Interviewer: The target is an RNA-binding protein from unclassified Candidatus Omnitrophota: MTRKKGKKPEEIGLIISQVIKKLDTKTHGSIEEIVQAWHNAVEAKAISHTKPVAIKKNILTIEVDSSTWLYMLSLKKKNTLLKMQKALGKEKIKDIRFRMGEIM

The starting antibody Fv, numbered sequentially along each chain, is: VH: EVQLQQSGPELVQPGASVKISCKTSGYTDIIGSIHWVKQSHGKSLEWIGGIFVRSGRTSYKQSFKDKATLTVDKSSSTAYMELNSLTSEDSAVYYCATTSFDYWGQGTLVTVSA VL: DILLTQSPAILSVSPGERVSFSCRASQSVRFALHWFQQRINGSPRLLIEYINRSSSGIPSRFSGSGSGTDFTLTINSVESEDIADYYCQQRYQSPWTFGSGTKLEIK

Folding the sequences together gives this model.
């Protein structure tokens, strides 16, 4: 007997997106500013393989859909972080964390 | 550098199914997902859905959820799209493309006969 | 679904002329607007990503601009090899959608 659950797996992804919106509004600027800064901090190909998904304790989490892209972005993390900090402020973004995910 | 090679044209009867392949080669470790696009004669491009290569998880345009089935075989680096219950409205060229749509297959013509 | 309206359906220009392609979205697609070229009997070819970023190997005569809902692809001096259909695409919101296309003809 299956119990009714409020959420399917795809709805869990939506919940994560909603958390970003909640956390972003007052302390870290708008999600638009974070997305813009990310787009300017990395090459165009990287944009398509990444998604900003959370900012917590001033650590920006980026999901990456390929282990090769995750590795390449990790190698460039220091320079990318500097660009993000120039755009958003050093106190708003302290670090970038990469993890595997699905980009849709 | 990345190349996508699709299976050849299909001539099929109404009600049948067809399975189109999309073999990837080159620096394939950078591919995160494969997407499928329909182009009917003289019409624009229509996104069907995509499949994440690592997990096999899919996303579909709602109108294609009961029409198309996407799969991937990691051992052969090949993505597949199966179209079921074919009608004349399914006659089109079907493309596969990579995550950012920077690499495309050559297209597969599917013709559903009367 | 986000509708992308391309206008005009056909552009007819002389070699060397500047031409612009219009793409309008039914709601904001933020930065996720891309442009493709498709020559007769060819696959689509990515030209411009994220409004204004050229894809690898694309001639500099192609450029993109716009924001939000209104986007433009420009060829600053048309060459005969540019005869093709041109499509915009949004990847901001699922389902991802393409515009209806604009055909470029050379007089």
């Amino acid at each position: 007997m299956t119990r009714k659950k409020g959420k399917k797996p795809e709805e869990i992804g939506l919940i994560i997106s909603q958390v970003i919106k909640k956390l972003d509004t007052k302390t870290h600027g708008s999600i638009e500013e974070i997305v813009q800064a990310w787009h300017n901090a990395v090459e165009a190909k990287a944009i398509s393989h990444t998604k900003p998904v959370a900012i917590k304790k001033n650590i920006l989490t980026i999901e990456v859909d390929s282990s090769t892209w995750l590795y390449m972005l990790s190698l460039k993390k220091k320079n990318t972080l500097l660009k993000m900090q120039k755009a958003l402020g050093k106190e708003k973004i302290k670090d970038i964390r990469f993890r595997m995910g699905e980009i849709m | 550098e990345v190349q996508l090679q699709q299976s050849g044209p299909e001539l099929v009867q109404p009600g049948a199914s067809v399975k189109i392949s999309c073999k990837t080669s080159g620096y394939t470790d950078i591919i995160g997902s494969i997407h499928w696009v329909k182009q009917s004669h003289g019409k624009s491009l229509e996104w069907i859905g995509g499949i994440f290569v690592r997990s096999g998880r899919t996303s579909y345009k709602q109108s294609f959820k009961d029409k198309a089935t996407l799969t991937v075989d990691k051992s052969s680096s090949t993505a597949y799209m199966e179209l079921n219950s074919l009608t004349s409205e399914d006659s089109a060229v079907y493309y596969c493309a990579t995550t950012s749509f920077d690499y495309w297959g050559q297209g597969t013509l599917v013709t559903v006969s009367a | 679904d986000i509708l992308l309206t391309q206008s005009p359906a056909i552009l007819s220009v002389s070699p060397g002329e500047r031409v612009s392609f219009s793409c309008r979205a039914s709601q904001s697609v933020r930065f996720a607007l891309h442009w493709f070229q498709q020559r007769i009997n060819g696959s689509p070819r990515l030209l411009i990503e994220y409004i204004n970023r050229s894809s690898s190997g694309i001639p500099s005569r192609f450029s993109g601009s716009g924001s939000g809902t209104d986007f433009t692809l420009t060829i600053n001096s048309v060459e005969s090899e540019d005869i093709a259909d041109y499509y915009c695409q949004q990847r901001y919101q699922s389902p991802w959608t393409f515009g209806s296309g604009t055909k470029l003809e050379i007089k």

Designer: Every structure and binding outcome here is predicted, and nothing is measured.

Interviewer: What does VH S55Y/R57H with VL R53M do?

Designer: Computed binding goes down sharply, leaving no reliable pose. In the starting design, VH Ser55 hydrogen-bonds to the target's Glu102, and VH Arg57 forms a salt bridge with it. VL Arg53 bonds to the target backbone at His39 and Val42, which methionine's side chain cannot do. Any of these changes could be responsible.

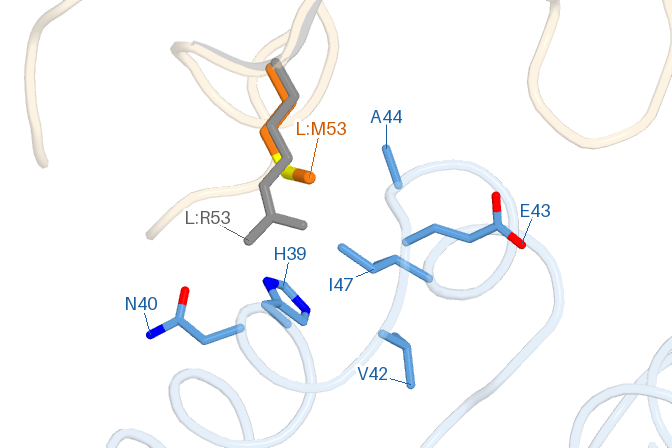
VL R53M near target His39, Val42 and Ala44, with the old side chain gray, the new one orange and the target blue. Here and below, any dashes link polar atoms that lie close in one sampled model; the text follows the consensus of the predictions, so the two can differ.

Interviewer: And VH G32L?

Designer: It scores far below the start, with no dependable pose. This CDR-H1 glycine only grazes target His49 and Asp65, so leucine may be too bulky for the space.

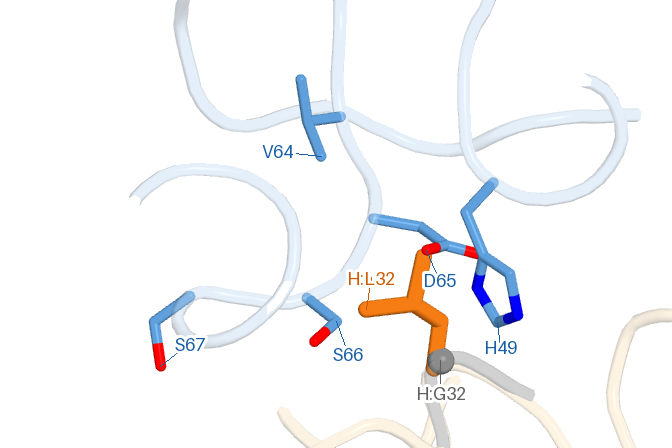
VH G32L beside target His49 and Asp65.

Interviewer: How about VH F52K with VL Y50L/R53K?

Designer: These are predicted to diminish binding greatly, and the pose becomes uncertain. VH Phe52 rests against the target's tail, Glu102 to Met104, where lysine would put a charge into a partly nonpolar patch. VL Tyr50 lies against target His39 and Ile47 and hydrogen-bonds to Ser48, but leucine has no hydroxyl. Lysine at VL 53 keeps the charge without arginine's forked bonding group.

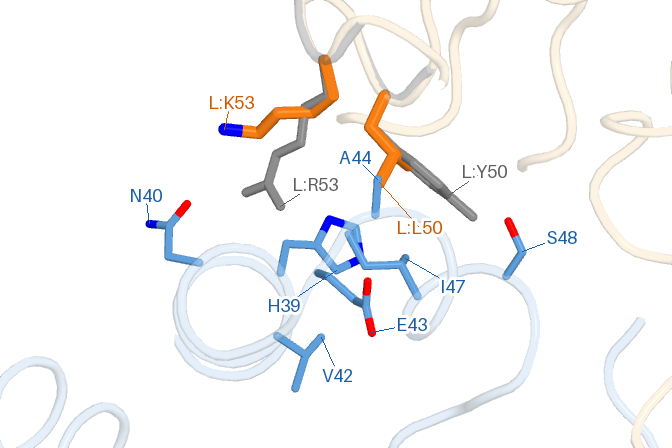
VL Y50L/R53K near target His39, Val42, Ile47 and Ser48.

Interviewer: What about VH S59T with VL E49N/W96F?

Designer: Computed binding holds level. VH Thr59 gains packing on target Pro9 and Met104, and VL Phe96 meets Met104 as tryptophan does. VL position 49 trades a salt bridge with target Lys45 for a hydrogen bond to Ser48, while VH Asp102 also loses Lys45. Gains and losses may cancel, so the start remains the running best.

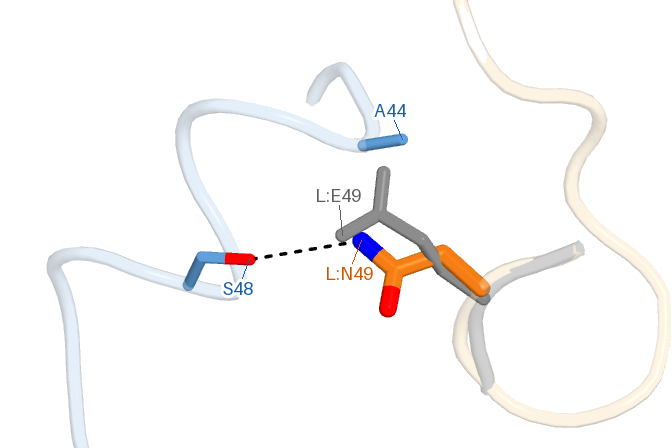
VL E49N with target Ala44 and Ser48.

Interviewer: And VH R54S with VL R91D?

Designer: Computed binding goes down steeply, without a trustworthy pose. VH Arg54 lies against target Met100, and VL Arg91 hydrogen-bonds to target Ser48. Both replacements are shorter and remove positive charge, so either could matter.

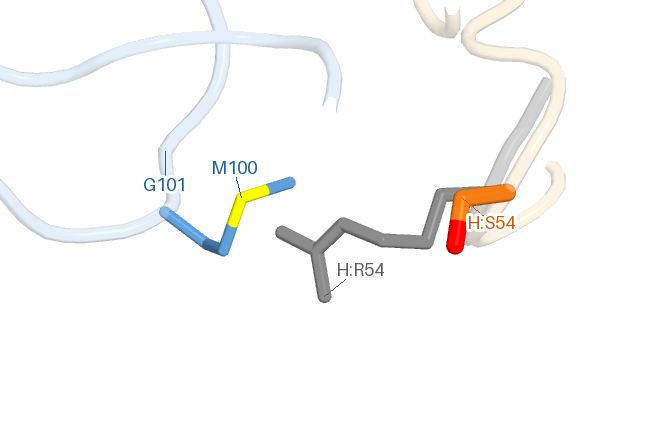
VH R54S near target Met100 and Gly101.

Interviewer: What happens with VH F52Y?

Designer: It scores about level with the running best and is not kept. Tyrosine preserves the ring's packing and adds hydrogen bonds to the target backbone at Ile103 and Met104. These may merely repay the cost of taking its hydroxyl out of water.

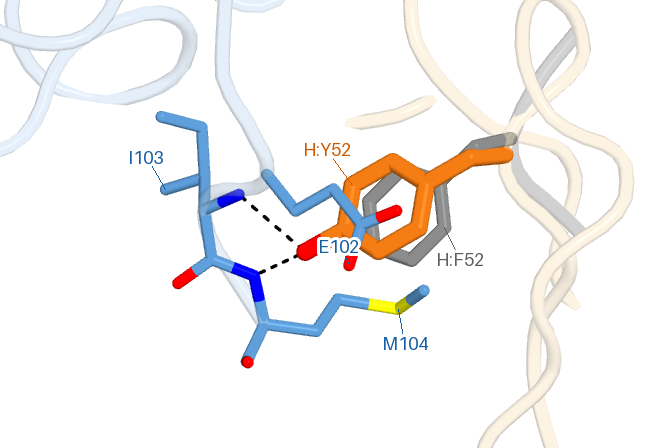
VH F52Y against target Glu102, Ile103 and Met104.

Interviewer: And VH I31Y with VL R53L?

Designer: The pair scores far below the running best, with no settled pose. VH Ile31 only brushes target Ser66, and tyrosine might crowd that spot. Leucine cannot make the backbone bonds of VL Arg53. That arginine looks important, though each replacement so far comes with other mutations.

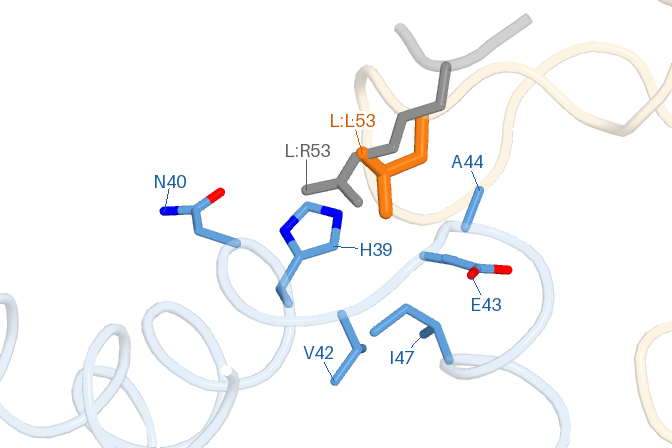
VL R53L near target His39, Val42 and Ala44.

Interviewer: How does VH R57K with VL R30Y/F31V fare?

Designer: It is predicted to diminish binding severely, and no pose is credible. VL Arg30 pairs with target Glu32, while VL Phe31 covers target Gln36 and His39. The replacements remove that charge and that ring. Lysine at VH 57 could still pair with target Glu102, though with different geometry.

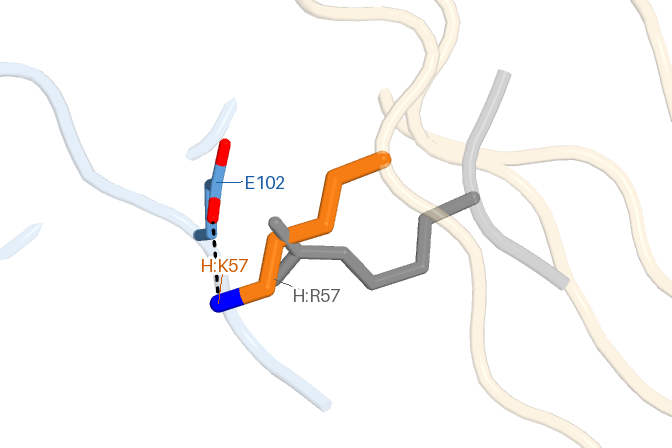
VH R57K beside target Glu102.

Interviewer: What about VH G32P/F52I?

Designer: Computed binding goes up, making this the running best. VH Pro32 packs against target His49 and Asp65, so a compact ring seems to fit where leucine does not, and it may stiffen the loop. VH Ile52 keeps target Glu102 and Met104 but lets go of Ile103. Neither mutation is tested alone, so the credit is unresolved.

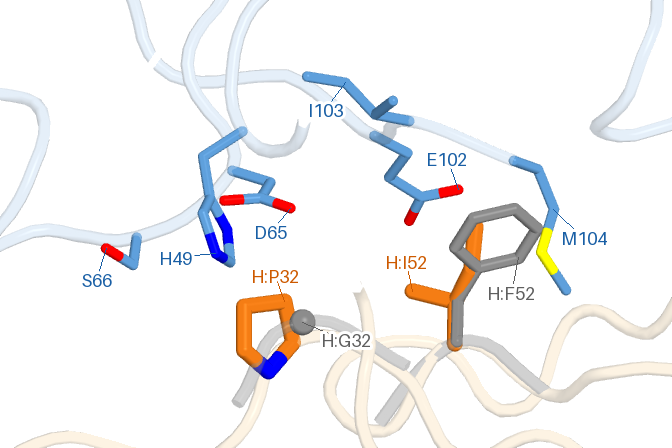
VH G32P/F52I with target His49, Asp65 and Glu102 to Met104.

Interviewer: And VH Y27W/D29L?

Designer: This design scores below the running best, and the pose shifts. VH Asp29 hydrogen-bonds to target Thr68 and the backbone of Ser67, whereas leucine makes no lasting contact. VH Trp27 also loses tyrosine's faint contact with target His49. Losing the aspartate's polar anchor is a plausible cause.

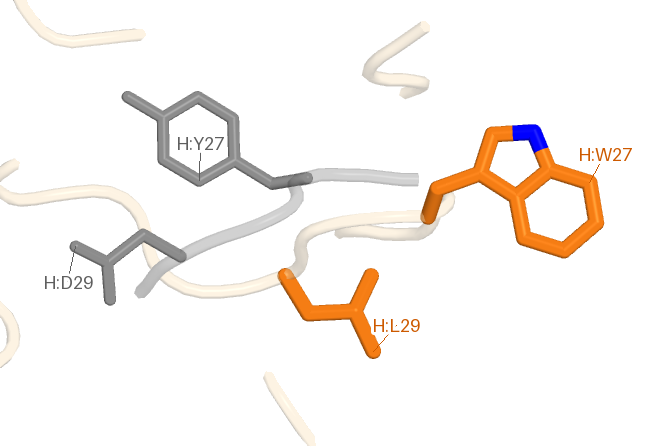
VH Y27W/D29L, with no target residue near enough to draw.

Interviewer: What does VH T58S/S100N with VL R30G give?

Designer: Computed binding goes down. VH Ser58 just reaches target Met104, and VH Asn100 packs against target Ser48. However, VL Gly30 gives up the salt bridge to target Glu32, and VH Asp102 loses its bridge to target Lys45. Those lost pairs probably outweigh the gains.

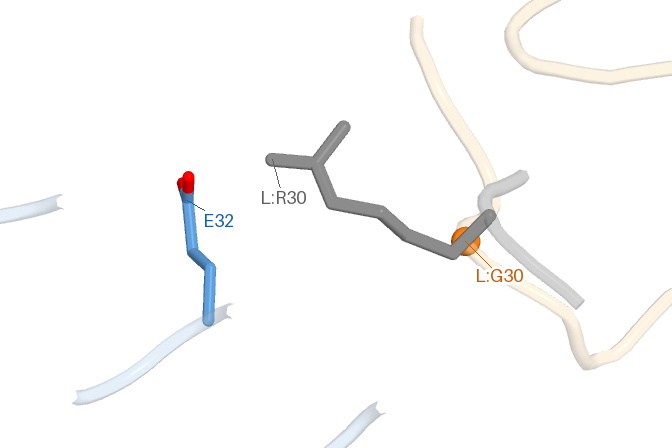
VL R30G near target Glu32.

Interviewer: And VL S94L?

Designer: It is predicted to boost binding and becomes the running best. This CDR-L3 serine hardly meets target Glu11, while leucine reaches target Met104, against which VH His35 also packs again. Enclosing that greasy side chain more fully likely explains the gain.

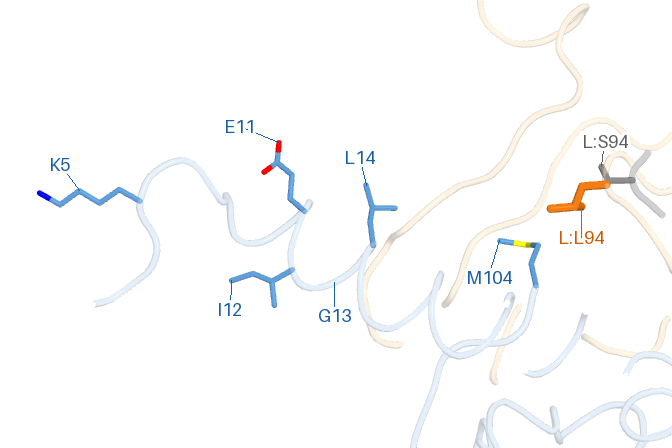
VL S94L near target Glu11 and Met104.

Interviewer: What about VH H35L?

Designer: It scores far below the running best, and the pose moves. Leucine keeps only a glancing contact with target Met104. VL Leu94 loses that methionine too, and VH Pro32 loses target His49. Histidine's flat, polar ring apparently shapes this pocket in a way leucine cannot.

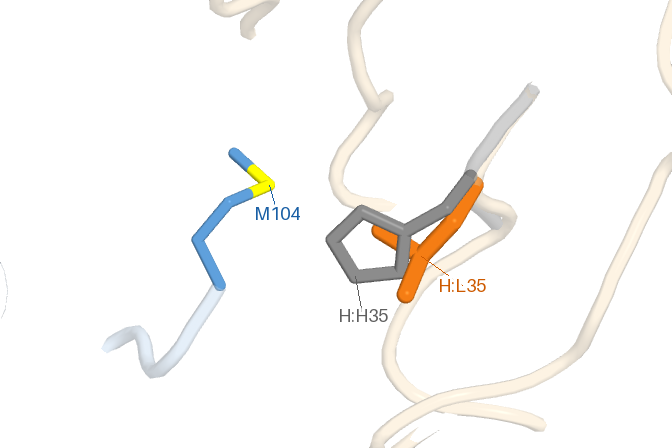
VH H35L beside target Met104.

Interviewer: And VH S33T with VL E49M/S55D?

Designer: Computed binding goes up, and all three join the running best. VH Thr33 turns a faint contact with target Ile103 into a hydrogen bond to its backbone. VL Met49 keeps the packing on target Ala44 but drops glutamate's salt bridge to Lys45, which VL Asp55 takes over. The set seems to match a nonpolar side chain to the alanine while still satisfying the lysine.

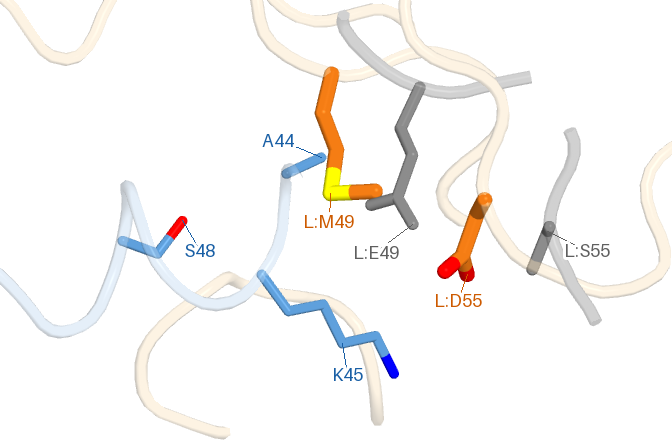
VL E49M/S55D with target Ala44, Lys45 and Ser48.

Interviewer: How about VH S55D with VL P95V?

Designer: They are predicted to diminish binding substantially. VH Ser55 hydrogen-bonds to target Glu102, and aspartate instead puts a negative charge beside that acid. Repulsion is the likely problem. VL position 95 has no stable target contact either way, though losing proline might alter its loop.

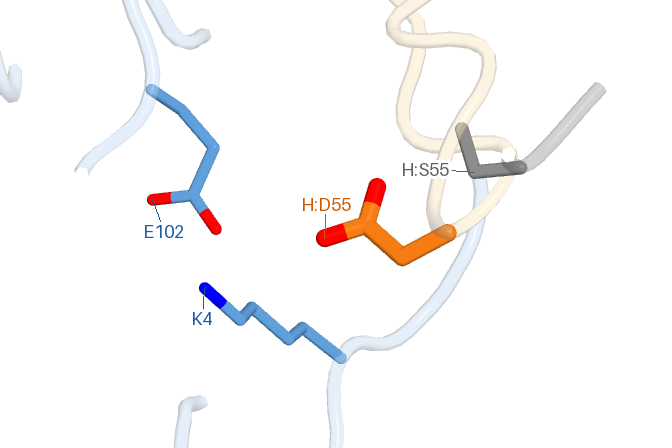
VH S55D near target Lys4 and Glu102.

Interviewer: And VL W96F?

Designer: Computed binding is essentially unchanged, so the running best stands. Phenylalanine loses tryptophan's hydrogen bond to the backbone of target Met104, but keeps the packing and adds target Ile15. Either aromatic ring seems adequate.

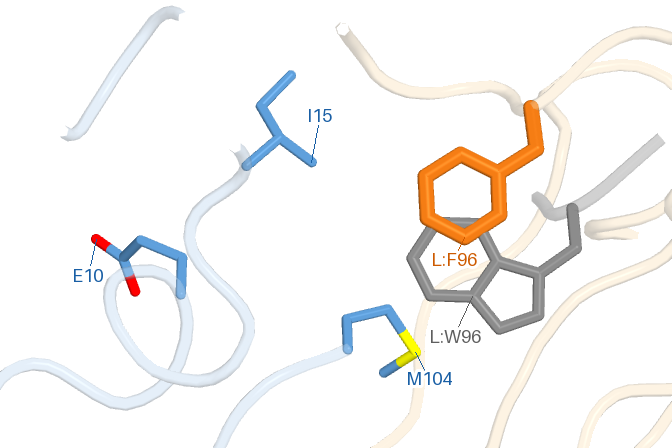
VL W96F near target Ile15 and Met104.

Interviewer: Which design is best overall?

Designer: The one carrying VH G32P/S33T/F52I and VL E49M/S55D/S94L. Its predicted binding is far above the start's, with a confidently modelled interface.

Its sequence is: VH: EVQLQQSGPELVQPGASVKISCKTSGYTDIIPTIHWVKQSHGKSLEWIGGIIVRSGRTSYKQSFKDKATLTVDKSSSTAYMELNSLTSEDSAVYYCATTSFDYWGQGTLVTVSA VL: DILLTQSPAILSVSPGERVSFSCRASQSVRFALHWFQQRINGSPRLLIMYINRSDSGIPSRFSGSGSGTDFTLTINSVESEDIADYYCQQRYQLPWTFGSGTKLEIK

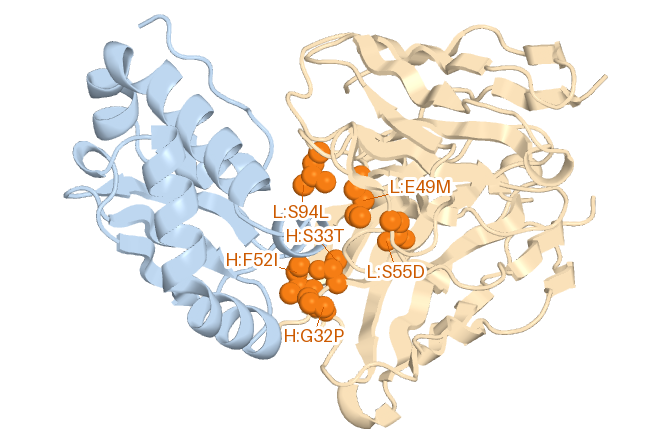
The final complex, with the target pale blue, the binder pale orange and the mutated side chains as orange spheres.

Interviewer: So what does this target want from a binder?

Designer: The predictions favor enclosing its Met104 with VH His35, Trp47 and Ile52, plus VL Leu94 and an aromatic at VL 96. Compact VH Pro32 suits target His49 and Asp65.

They also favor complementary charges: VH Arg57 for target Glu102, VL Arg30 for target Glu32, and VH Asp102 and VL Asp55 for target Lys45. Hydrogen bonds come from VH Asp29, Thr33 and Ser55, and from VL Tyr50, Arg53 and Arg91, although the evidence for these comes from combined mutations.

The predictions disfavor leucine at VH 32 or 35, an acid beside target Glu102, and removing charged or hydrogen-bonding anchors without a substitute.